# Nanobody mutations against a Marfavirus NifU-like protein

The target is the NIF system FeS cluster assembly NifU N-terminal domain-containing protein from Marfavirus.

Target sequence: MKTVEIQRHIIAHVQVEVSNGYTQDLMIEVRGSTIFFRSRGKCTECNTMAAKAHAGKAINAAVALIPEMCDYERNEIGRLVLGLI

Starting nanobody, numbered sequentially along the chain: QVQLVESGGGLVQAGGSLRLSCAVSGRTFSVYAVGWFRQAPGKEREFVATILWSRSISLYADSVKGRFTISRDTAKNMVFLQMNSLKIEDTALYYCAVNTNEGIIAPIEESQYNYWGQGTQVTVSS

In silico complex, binder last:
Amino acid sequence: MKTVEIQRHIIAHVQVEVSNGYTQDLMIEVRGSTIFFRSRGKCTECNTMAAKAHAGKAINAAVALIPEMCDYERNEIGRLVLGLI
Amino acid sequence: QVQLVESGGGLVQAGGSLRLSCAVSGRTFSVYAVGWFRQAPGKEREFVATILWSRSISLYADSVKGRFTISRDTAKNMVFLQMNSLKIEDTALYYCAVNTNEGIIAPIEESQYNYWGQGTQVTVSS
């Protein structure tokens, strides 16, 4: 027998600030135990349990899509993901 | 104290569109997020979408992704819900609600909302 955790399915649309005040769209989707990040036609992911243990896992997945993301936005993405899961 | 008035509900055919409006007044400086919830007959009220007042962050329930868009007009203290590709299961009483607690970064639970409108009916027919 295995235990199944039911995760909430929420989509966040974020306009992420990058250098010089420009923004880039980021979509964050929580589906089951996986968090999907989408921007500019690309997708990365991380596990919800990994993100709960270390918010840096979620931040790294988002930064892989938007490496020019400023430090403030990186921290805000981490906080947002923790609020979603 | 914050007051909310919804408008824009009505009868529409499946596949059609409606735009709901929420006028926010009163102590608007305390508004952190404005969200939409809906309640179909015989069902519990469910989260639809929310927008954070001071940031470009919008949150959506999976059931409405790609079809609904929440937006705001800060000059007029208005929040809108653009509903496209409407389905019969979207039929519900739609409520606008305000969260005044900035400590809640992702306010997706109805218990996190302090002020509520009276609701506007959306009916989708085939």
């Amino acid at each position: 027998m295995k235990t199944v955790e039911i995760q909430r399915h929420i989509i966040a649309h974020v306009q992420v600030e990058v250098s010089n005040g420009y923004t880039q769209d980021l979509m964050i989707e929580v589906r089951g135990s996986t968090i999907f990040f989408r921007s500019r036609g690309k997708c990365t992911e991380c596990n919800t349990m990994a993100a709960k243990a270390h918010a840096g896992k979620a931040i790294n997945a988002a930064v892989a899509l938007i490496p020019e993301m400023c430090d403030y936005e990186r921290n805000e993405i981490g906080r947002l993901v923790l609020g979603l899961i | 104290q914050v007051q909310l008035v919804e408008s824009g509900g009505g009868l529409v055919q499946a596949g059609g569109s409606l735009r709901l409006s929420c006028a926010v007044s009163g102590r608007t400086f305390s508004v952190y997020a404005v969200g939409w919830f809906r309640q179909a007959p015989g069902k519990e009220r469910e989260f639809v979408a929310t927008i954070l007042w001071s940031r470009s962050i919008s949150l959506y329930a999976d059931s409405v992704k790609g079809r609904f868009t929440i937006s705001r007009d800060t000059a007029k203290n208005m929040v809108f819900l653009q509903m496209n590709s409407l389905k019969i299961e979207d039929t519900a009483l739609y409520y606008c609600a305000v969260n005044t607690n900035e400590g809640i970064i992702a306010p997706i639970e109805e218990s996190q909302y302090n002020y509520w409108g009276q609701g506007t009916q959306v009916t989708v027919s085939s």

Every structure and binding effect described here is a computed prediction, and nothing has been measured.

## CDR2 and its neighbours

What happens when the starting nanobody takes I57F and S58I? The variant underperforms by a wide margin in silico. Binder Ile57 originally rests on target Val14 and Leu80, while Ser58 forms a backbone hydrogen bond with target His13. With both enlarged, no reliable pose emerges, perhaps because the extra bulk disturbs this strand pairing.

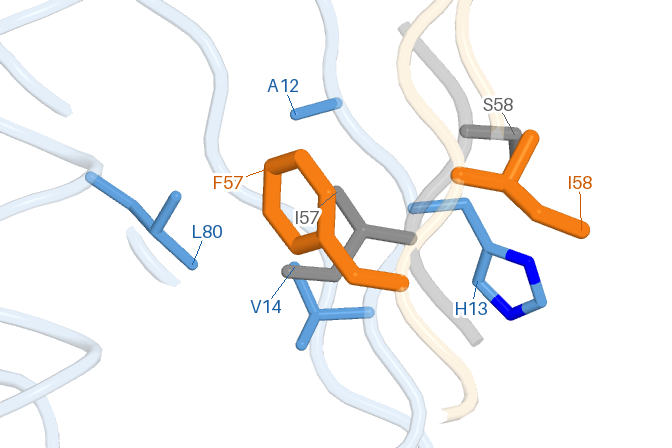
I57F and S58I near target His13, Val14 and Leu80, with old side chains gray, new ones orange and target residues blue. Only one of the repeated predictions is pictured each time, with dashes for its possible hydrogen bonds; the text follows the consensus of the predictions, so the two can differ.

How does the nanobody fare with S56R, I105Y and A106E? It badly underperforms the starting design in silico, and its placement becomes uncertain. Binder Ser56 hydrogen-bonds to target Gln15, Ile105 lies against Arg79, and Ala106 sits on Gly83 and Leu84. Glutamate seems a poor match for that last, nonpolar spot, though any of the three mutations could be responsible.

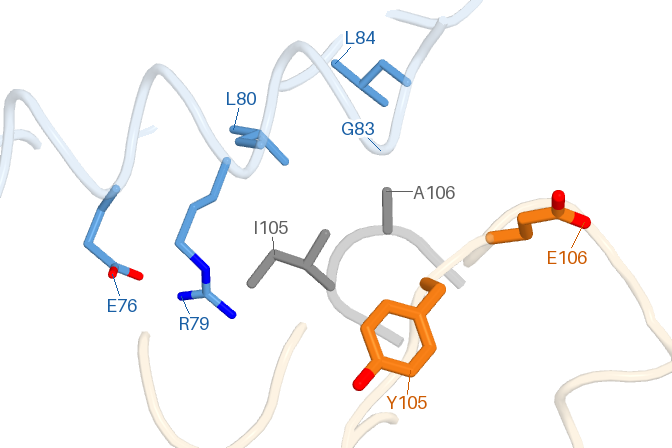
I105Y and A106E, overlaid on the earlier pose, beside target Arg79, Gly83 and Leu84.

What do I57L and S58A do? This pair also underperforms heavily in silico, leaving no dependable pose. Leucine is as hydrophobic as isoleucine, and alanine can make the same backbone bond to target His13 as serine, so the earlier contacts offer no clear explanation.

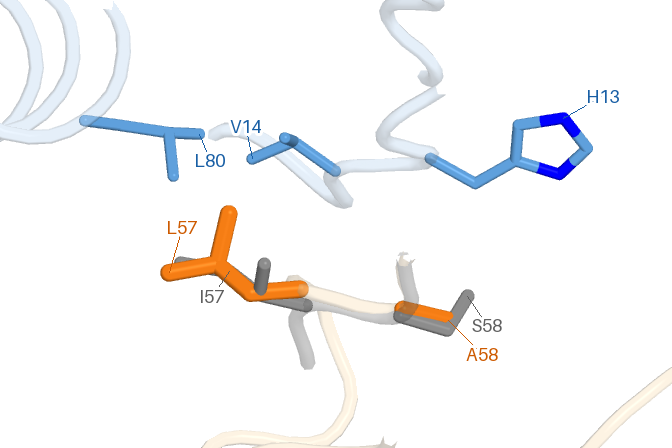
I57L and S58A, overlaid on the earlier pose, with target His13, Val14 and Leu80.

And if I57L is paired with R55Y? In silico, the design again underperforms by far and cannot be placed with confidence. Tyrosine cannot make the salt bridges from binder Arg55 to target Glu73 and Glu76. However, I57L has now appeared in two large losses, so the missing charge need not be the cause.

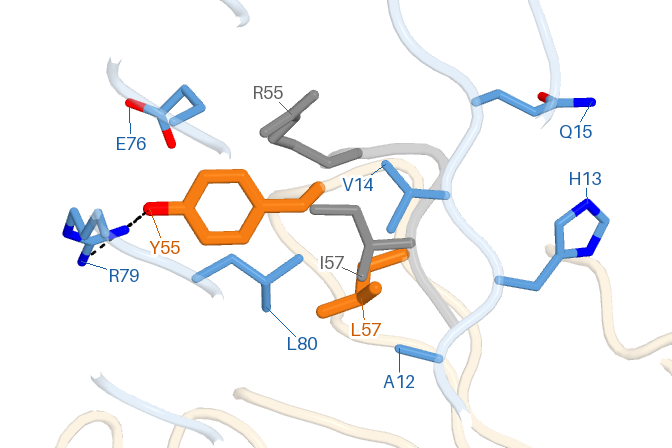
I57L and R55Y near target Val14, Glu76 and Leu80.

What follows from S58M with G103D? The variant greatly outperforms the start in silico and becomes the current lead. Binder Met58 keeps the backbone bond to target His13 and adds side-chain packing against it, while position 103 makes no lasting contact before or after. A flexible methionine covering the histidine ring is a plausible source of the gain, though the mutations are not tested separately. The gain comes despite lost packing elsewhere, including that of binder Tyr60 on His13, and despite binder Arg55 nearing the like-charged target Arg79.

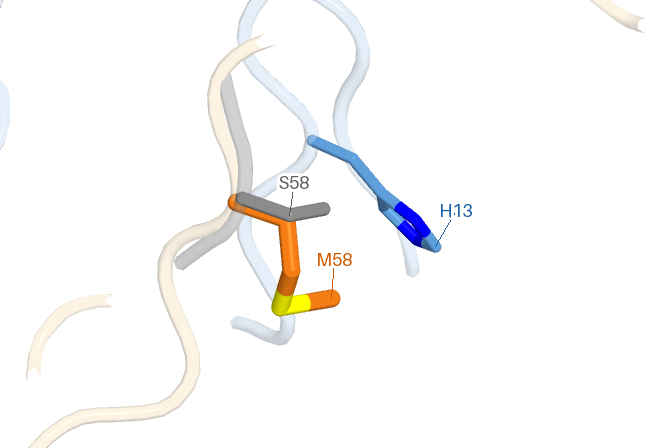
S58M beside target His13.

## CDR3 and the target helix

How does the current lead respond to V31T and I105L? It underperforms sharply in silico, with no trustworthy pose. Binder Val31 has no steady contact with the target, and Ile105, which leans on target Arg79, changes only in branching. The contacts do not account for so large a drop.

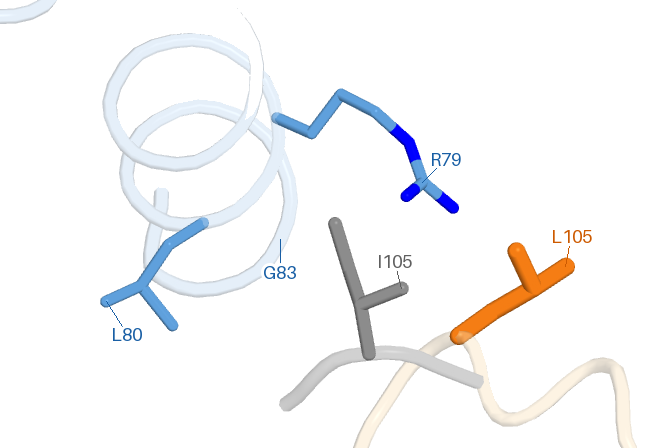
I105L, overlaid on the earlier pose, with target Arg79, Leu80 and Gly83.

What if I105L comes with L52Y and S111D? This combination outperforms the current lead in silico and replaces it. Binder Leu105 covers target Gly83 as well as Arg79, Tyr52 just reaches Leu80, and Asp111 makes no steady contact. Binder Arg55 also bridges to target Glu73, packs against Glu76 and moves clear of Arg79. Broader coverage of the helix may help, but the credit belongs to the set. Leucine at 105 is evidently acceptable in some contexts.

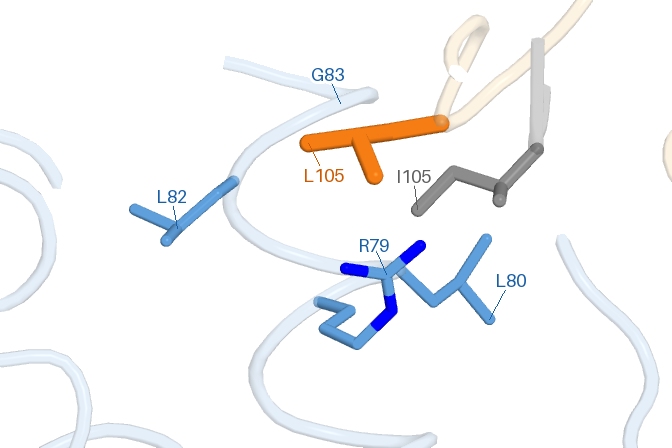
I105L along target Arg79, Leu80, Leu82 and Gly83.

Where do I57F and A106G take the design? It underperforms the current lead substantially in silico. Binder Phe57 adds target Glu76 to its contacts with Val14 and Leu80, but Gly106 only grazes Gly83, where alanine packed on both Gly83 and Leu84. Binder Leu59 and Pro107 gain helix contacts, while Met58 loses its packing on target His13 and Gln15, and Lys65 its salt bridge to target Glu29. The new contacts apparently do not repay the lost ones.

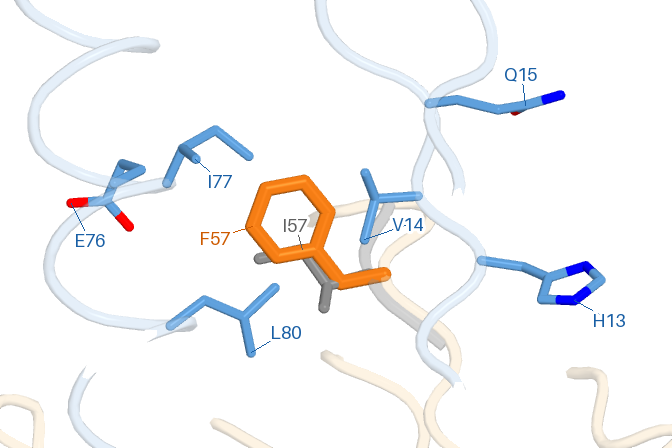
I57F among target Val14, Glu76, Ile77 and Leu80.

## Where target strand meets helix

What is the effect of Y52A with I57D? The result underperforms severely in silico and has no reliable pose. Aspartate puts a charge where binder Ile57 meets the hydrophobic target Val14 and Leu80, which is probably costly. Alanine at 52 is also unlikely to keep the light touch on Leu80.

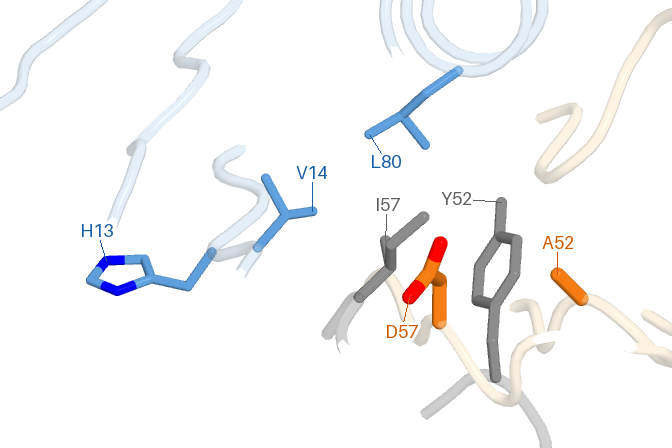
I57D and Y52A near target His13, Val14 and Leu80.

How do Y52D, L59F and L105E fare together? They underperform the current lead by far in silico, and the pose is unresolved. Two acids replace binder side chains near target Leu80 and Gly83, while a bulky ring replaces the leucine on target Ala12. Glu105 could in principle pair with target Arg79, but nothing here suggests that it makes up for the other changes.

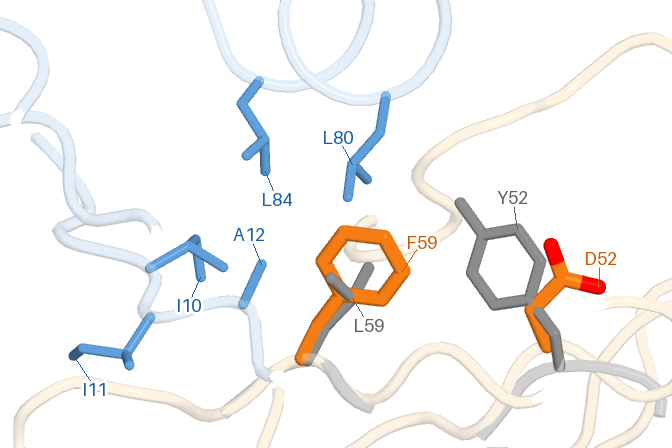
L59F and Y52D, overlaid on the earlier pose, near target Ala12, Leu80 and Leu84.

What about Y52D with S56G and I108T? In silico, this set underperforms steeply too, without a dependable pose. Binder Ser56 pairs with target Gln15 through its backbone, and glycine may loosen that pairing. Threonine offers less hydrophobic surface to target Ile10 than binder Ile108 does, and Asp52 again brings charge near Leu80.

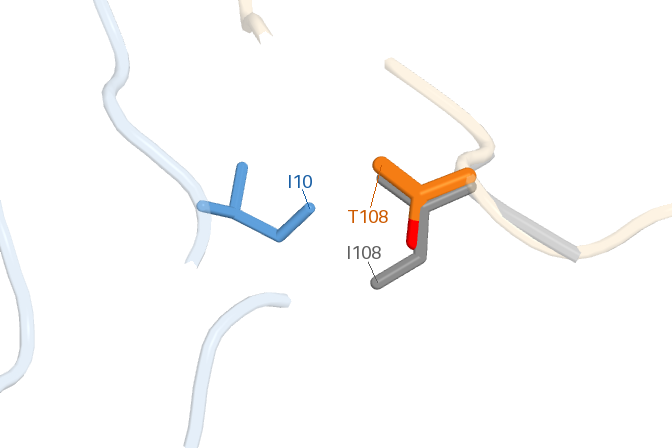
I108T, overlaid on the earlier pose, beside target Ile10.

What comes of M58F, L59T and E102W? The variant greatly underperforms in silico, and its position on the target is uncertain. A rigid ring replaces the methionine lying over target His13 and Gln15, and threonine shortens the side chain on Ala12. Tryptophan adds bulk where binder Glu102 brushes target Arg79. Any of these could spoil the fit.

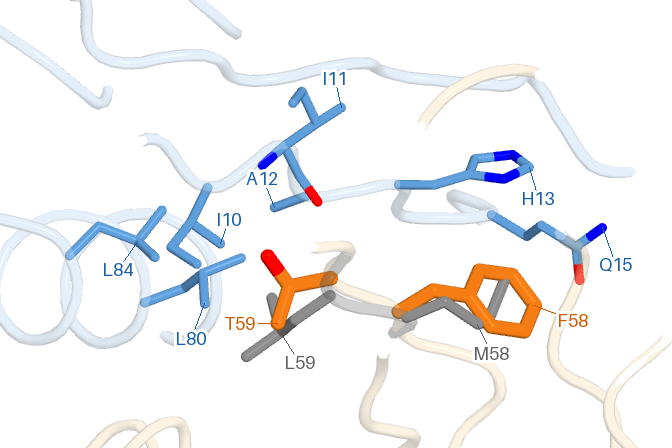
M58F and L59T, overlaid on the earlier pose, near target Ala12, His13 and Gln15.

How does the design take L59K, L105M and I108L? It underperforms by a large margin in silico, again with no settled pose. Lysine brings a charge to the nonpolar contact with target Ala12, making it a natural suspect. The other two mutations stay hydrophobic but change the shapes presented to target Arg79, Gly83 and Ile10.

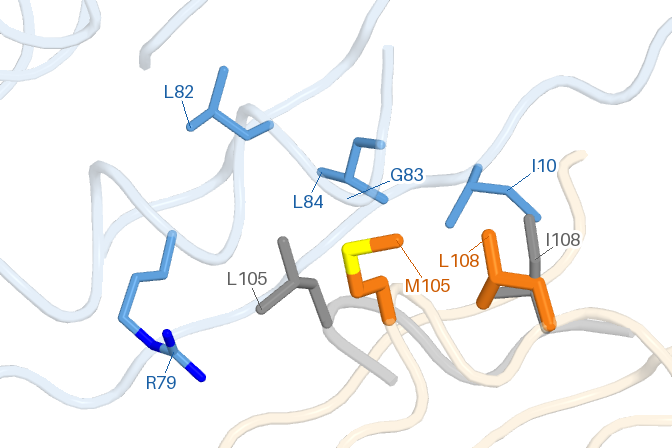
L105M and I108L, overlaid on the earlier pose, with target Ile10, Arg79 and Gly83.

## The strand around target His13

What happens with V31T, M58S and A106G? The trio underperforms the current lead heavily in silico. Binder Ser58 keeps the backbone bond but gives up methionine's packing on target His13 and Gln15. Gly106 only skims the helix, and Thr31, like valine, makes no steady contact. Binder Ile57 loses target Leu80 and Leu105 loses Gly83, although Leu59 gains Leu84 and Ile108 packs on Arg8. Thinner packing on both strand and helix is a likely explanation.

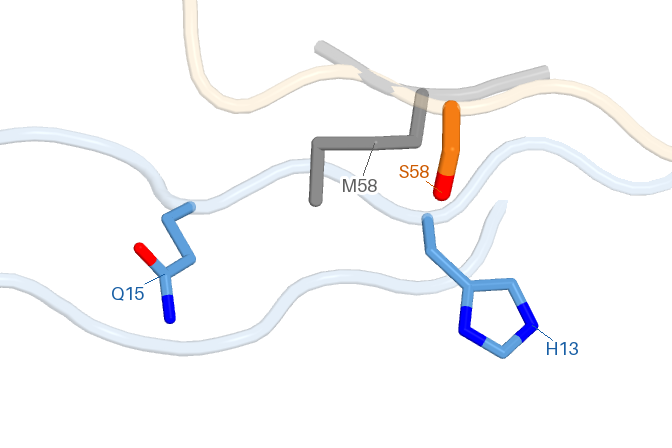
M58S beside target His13 and Gln15.

What do M58N and E109Y change? In silico, the design underperforms by a long way. Binder Asn58 likewise retains the backbone bond and loses the side-chain packing. Tyr109 hardly reaches target Arg8, with which glutamate formed a salt bridge. Either loss could matter, and this step cannot separate them.

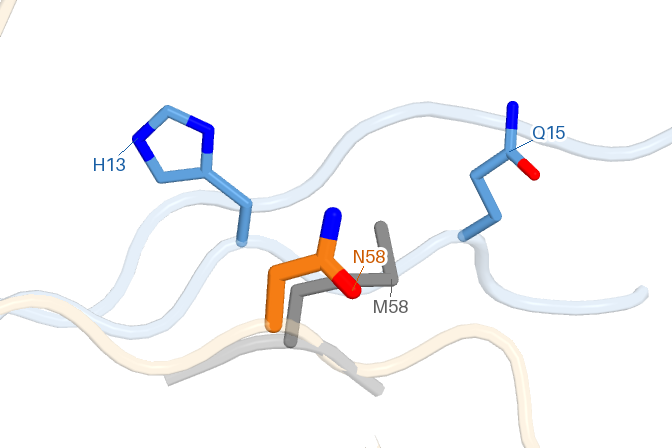
M58N beside target His13 and Gln15.

How do I57F, M58S and N114D compare with the current lead? They underperform it greatly in silico. Binder Phe57 again reaches target Glu76, and Ser58 adds a hydrogen bond to the His13 backbone. However, methionine's packing is gone, as is the salt bridge from binder Arg55 to target Glu73. Position 114 has no steady contact in either form.

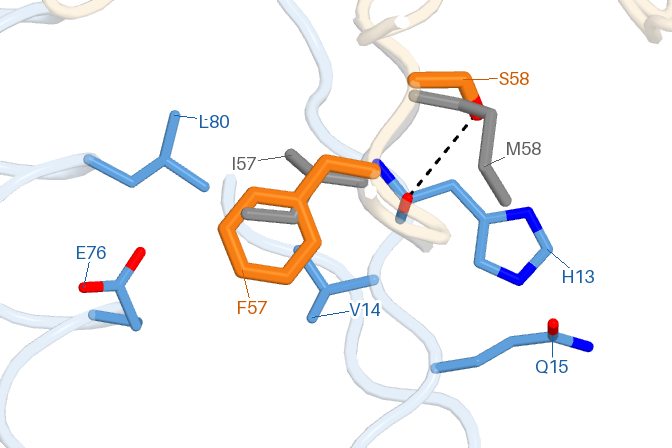
I57F and M58S with target His13, Val14, Gln15, Glu76 and Leu80.

What do I57F and M58S do on their own? The pair still underperforms by far in silico. Contacts at both positions match the previous step, and the bridge to target Glu73 survives, so neither its loss nor N114D is needed for the drop. A larger ring and an extra hydrogen bond seem a poor trade for the fit of binder Ile57 and Met58.

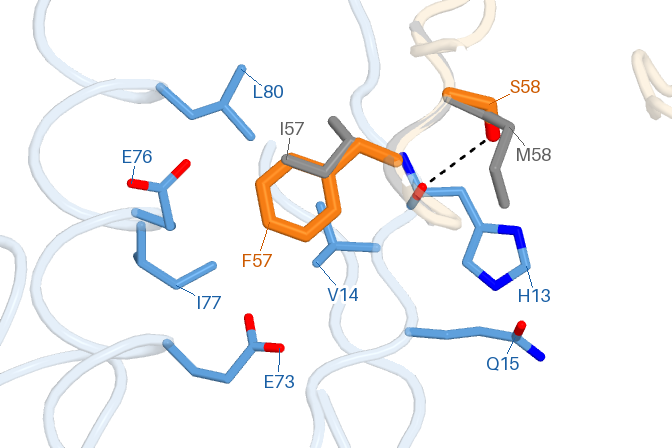
I57F and M58S among target His13, Val14, Gln15, Glu76 and Leu80.

## From target Ile10 to the acidic patch

What results from Y52H, L59D and I108S? The variant underperforms drastically in silico and yields no reliable pose. All three mutations put more polar side chains near nonpolar target residues: Leu80, Ala12 and Ile10, respectively. Shielding these from water with polar groups is probably unfavourable, especially for the aspartate.

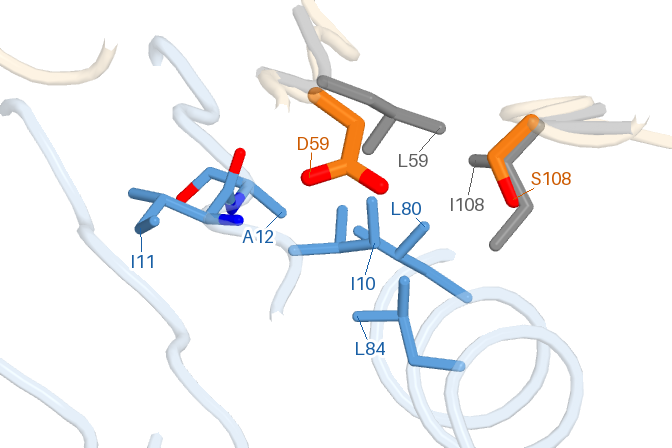
L59D and I108S, overlaid on the earlier pose, near target Ile10, Ala12 and Leu84.

How does the design respond to S54G, R55M and N99S? It outperforms the current lead in silico and takes its place. Binder Met55 gives up arginine's salt bridges to target Glu73 and Glu76 and packs against both, as well as Tyr72. Positions 54 and 99 make no steady contact before or after. Binder Tyr32 gains a hydrogen bond to target Arg79, Ser56 gains one to Gln15, and Leu59 picks up Leu80 as Ile57 loses it. The salt bridges thus appear dispensable here, though no single mutation can claim the gain.

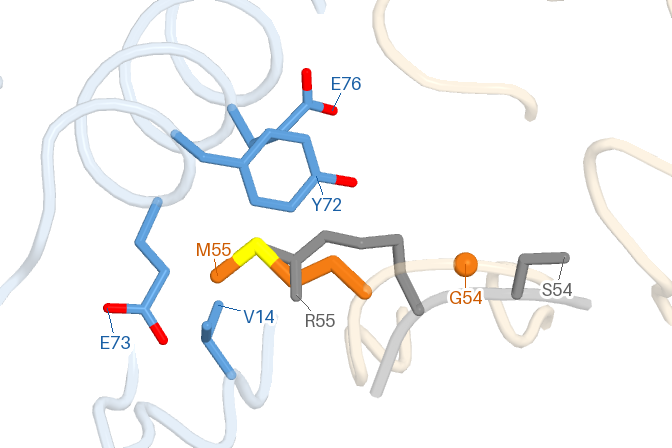
R55M and S54G near target Tyr72, Glu73 and Glu76.

## What the target favours

That design is the best overall, far outperforming the start in silico with a confidently predicted interface. It carries L52Y, S54G, R55M, S58M, N99S, G103D, I105L and S111D.

Final sequence: QVQLVESGGGLVQAGGSLRLSCAVSGRTFSVYAVGWFRQAPGKEREFVATIYWGMSIMLYADSVKGRFTISRDTAKNMVFLQMNSLKIEDTALYYCAVSTNEDILAPIEEDQYNYWGQGTQVTVSS

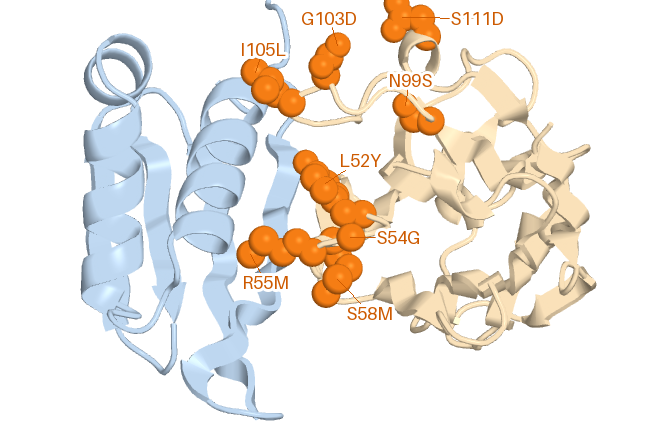
The final complex, with the target pale blue, the binder pale orange and side chains that differ from the start as orange spheres.

The predictions favour a binder that pairs along the target's strand while covering the neighbouring helix. Binder Ser56, Met58, Tyr60 and Asp62 make backbone hydrogen bonds to target Gln15, His13, Ile11 and His9, respectively. Position 58 does best with a long, flexible methionine over His13 and Gln15. Aliphatic side chains suit the nonpolar surface: binder Ile57 on target Val14, Leu59 on Ala12 and Leu80, and Ile108, joined by Phe47, on Ile10.

Along the helix, the models favour binder Leu105 over target Arg79, Leu82 and Gly83, a small Ala106 on Gly83 and Leu84, and Met55 against Tyr72, Glu73 and Glu76. Polar contacts complete the interface, with binder Glu109 bridging to target Arg8, and Tyr32 and Glu102 hydrogen-bonding to Arg79.

The predictions argue against charged or polar residues at binder positions 57, 59 and 108, aromatic rings at 57 to 59, short side chains at 58, and glycine or glutamate at 106. Even leucine in place of isoleucine at 57 or 108 appears only in underperforming designs. Because every step combines mutations, these are patterns across variants, and each individual effect remains an inference.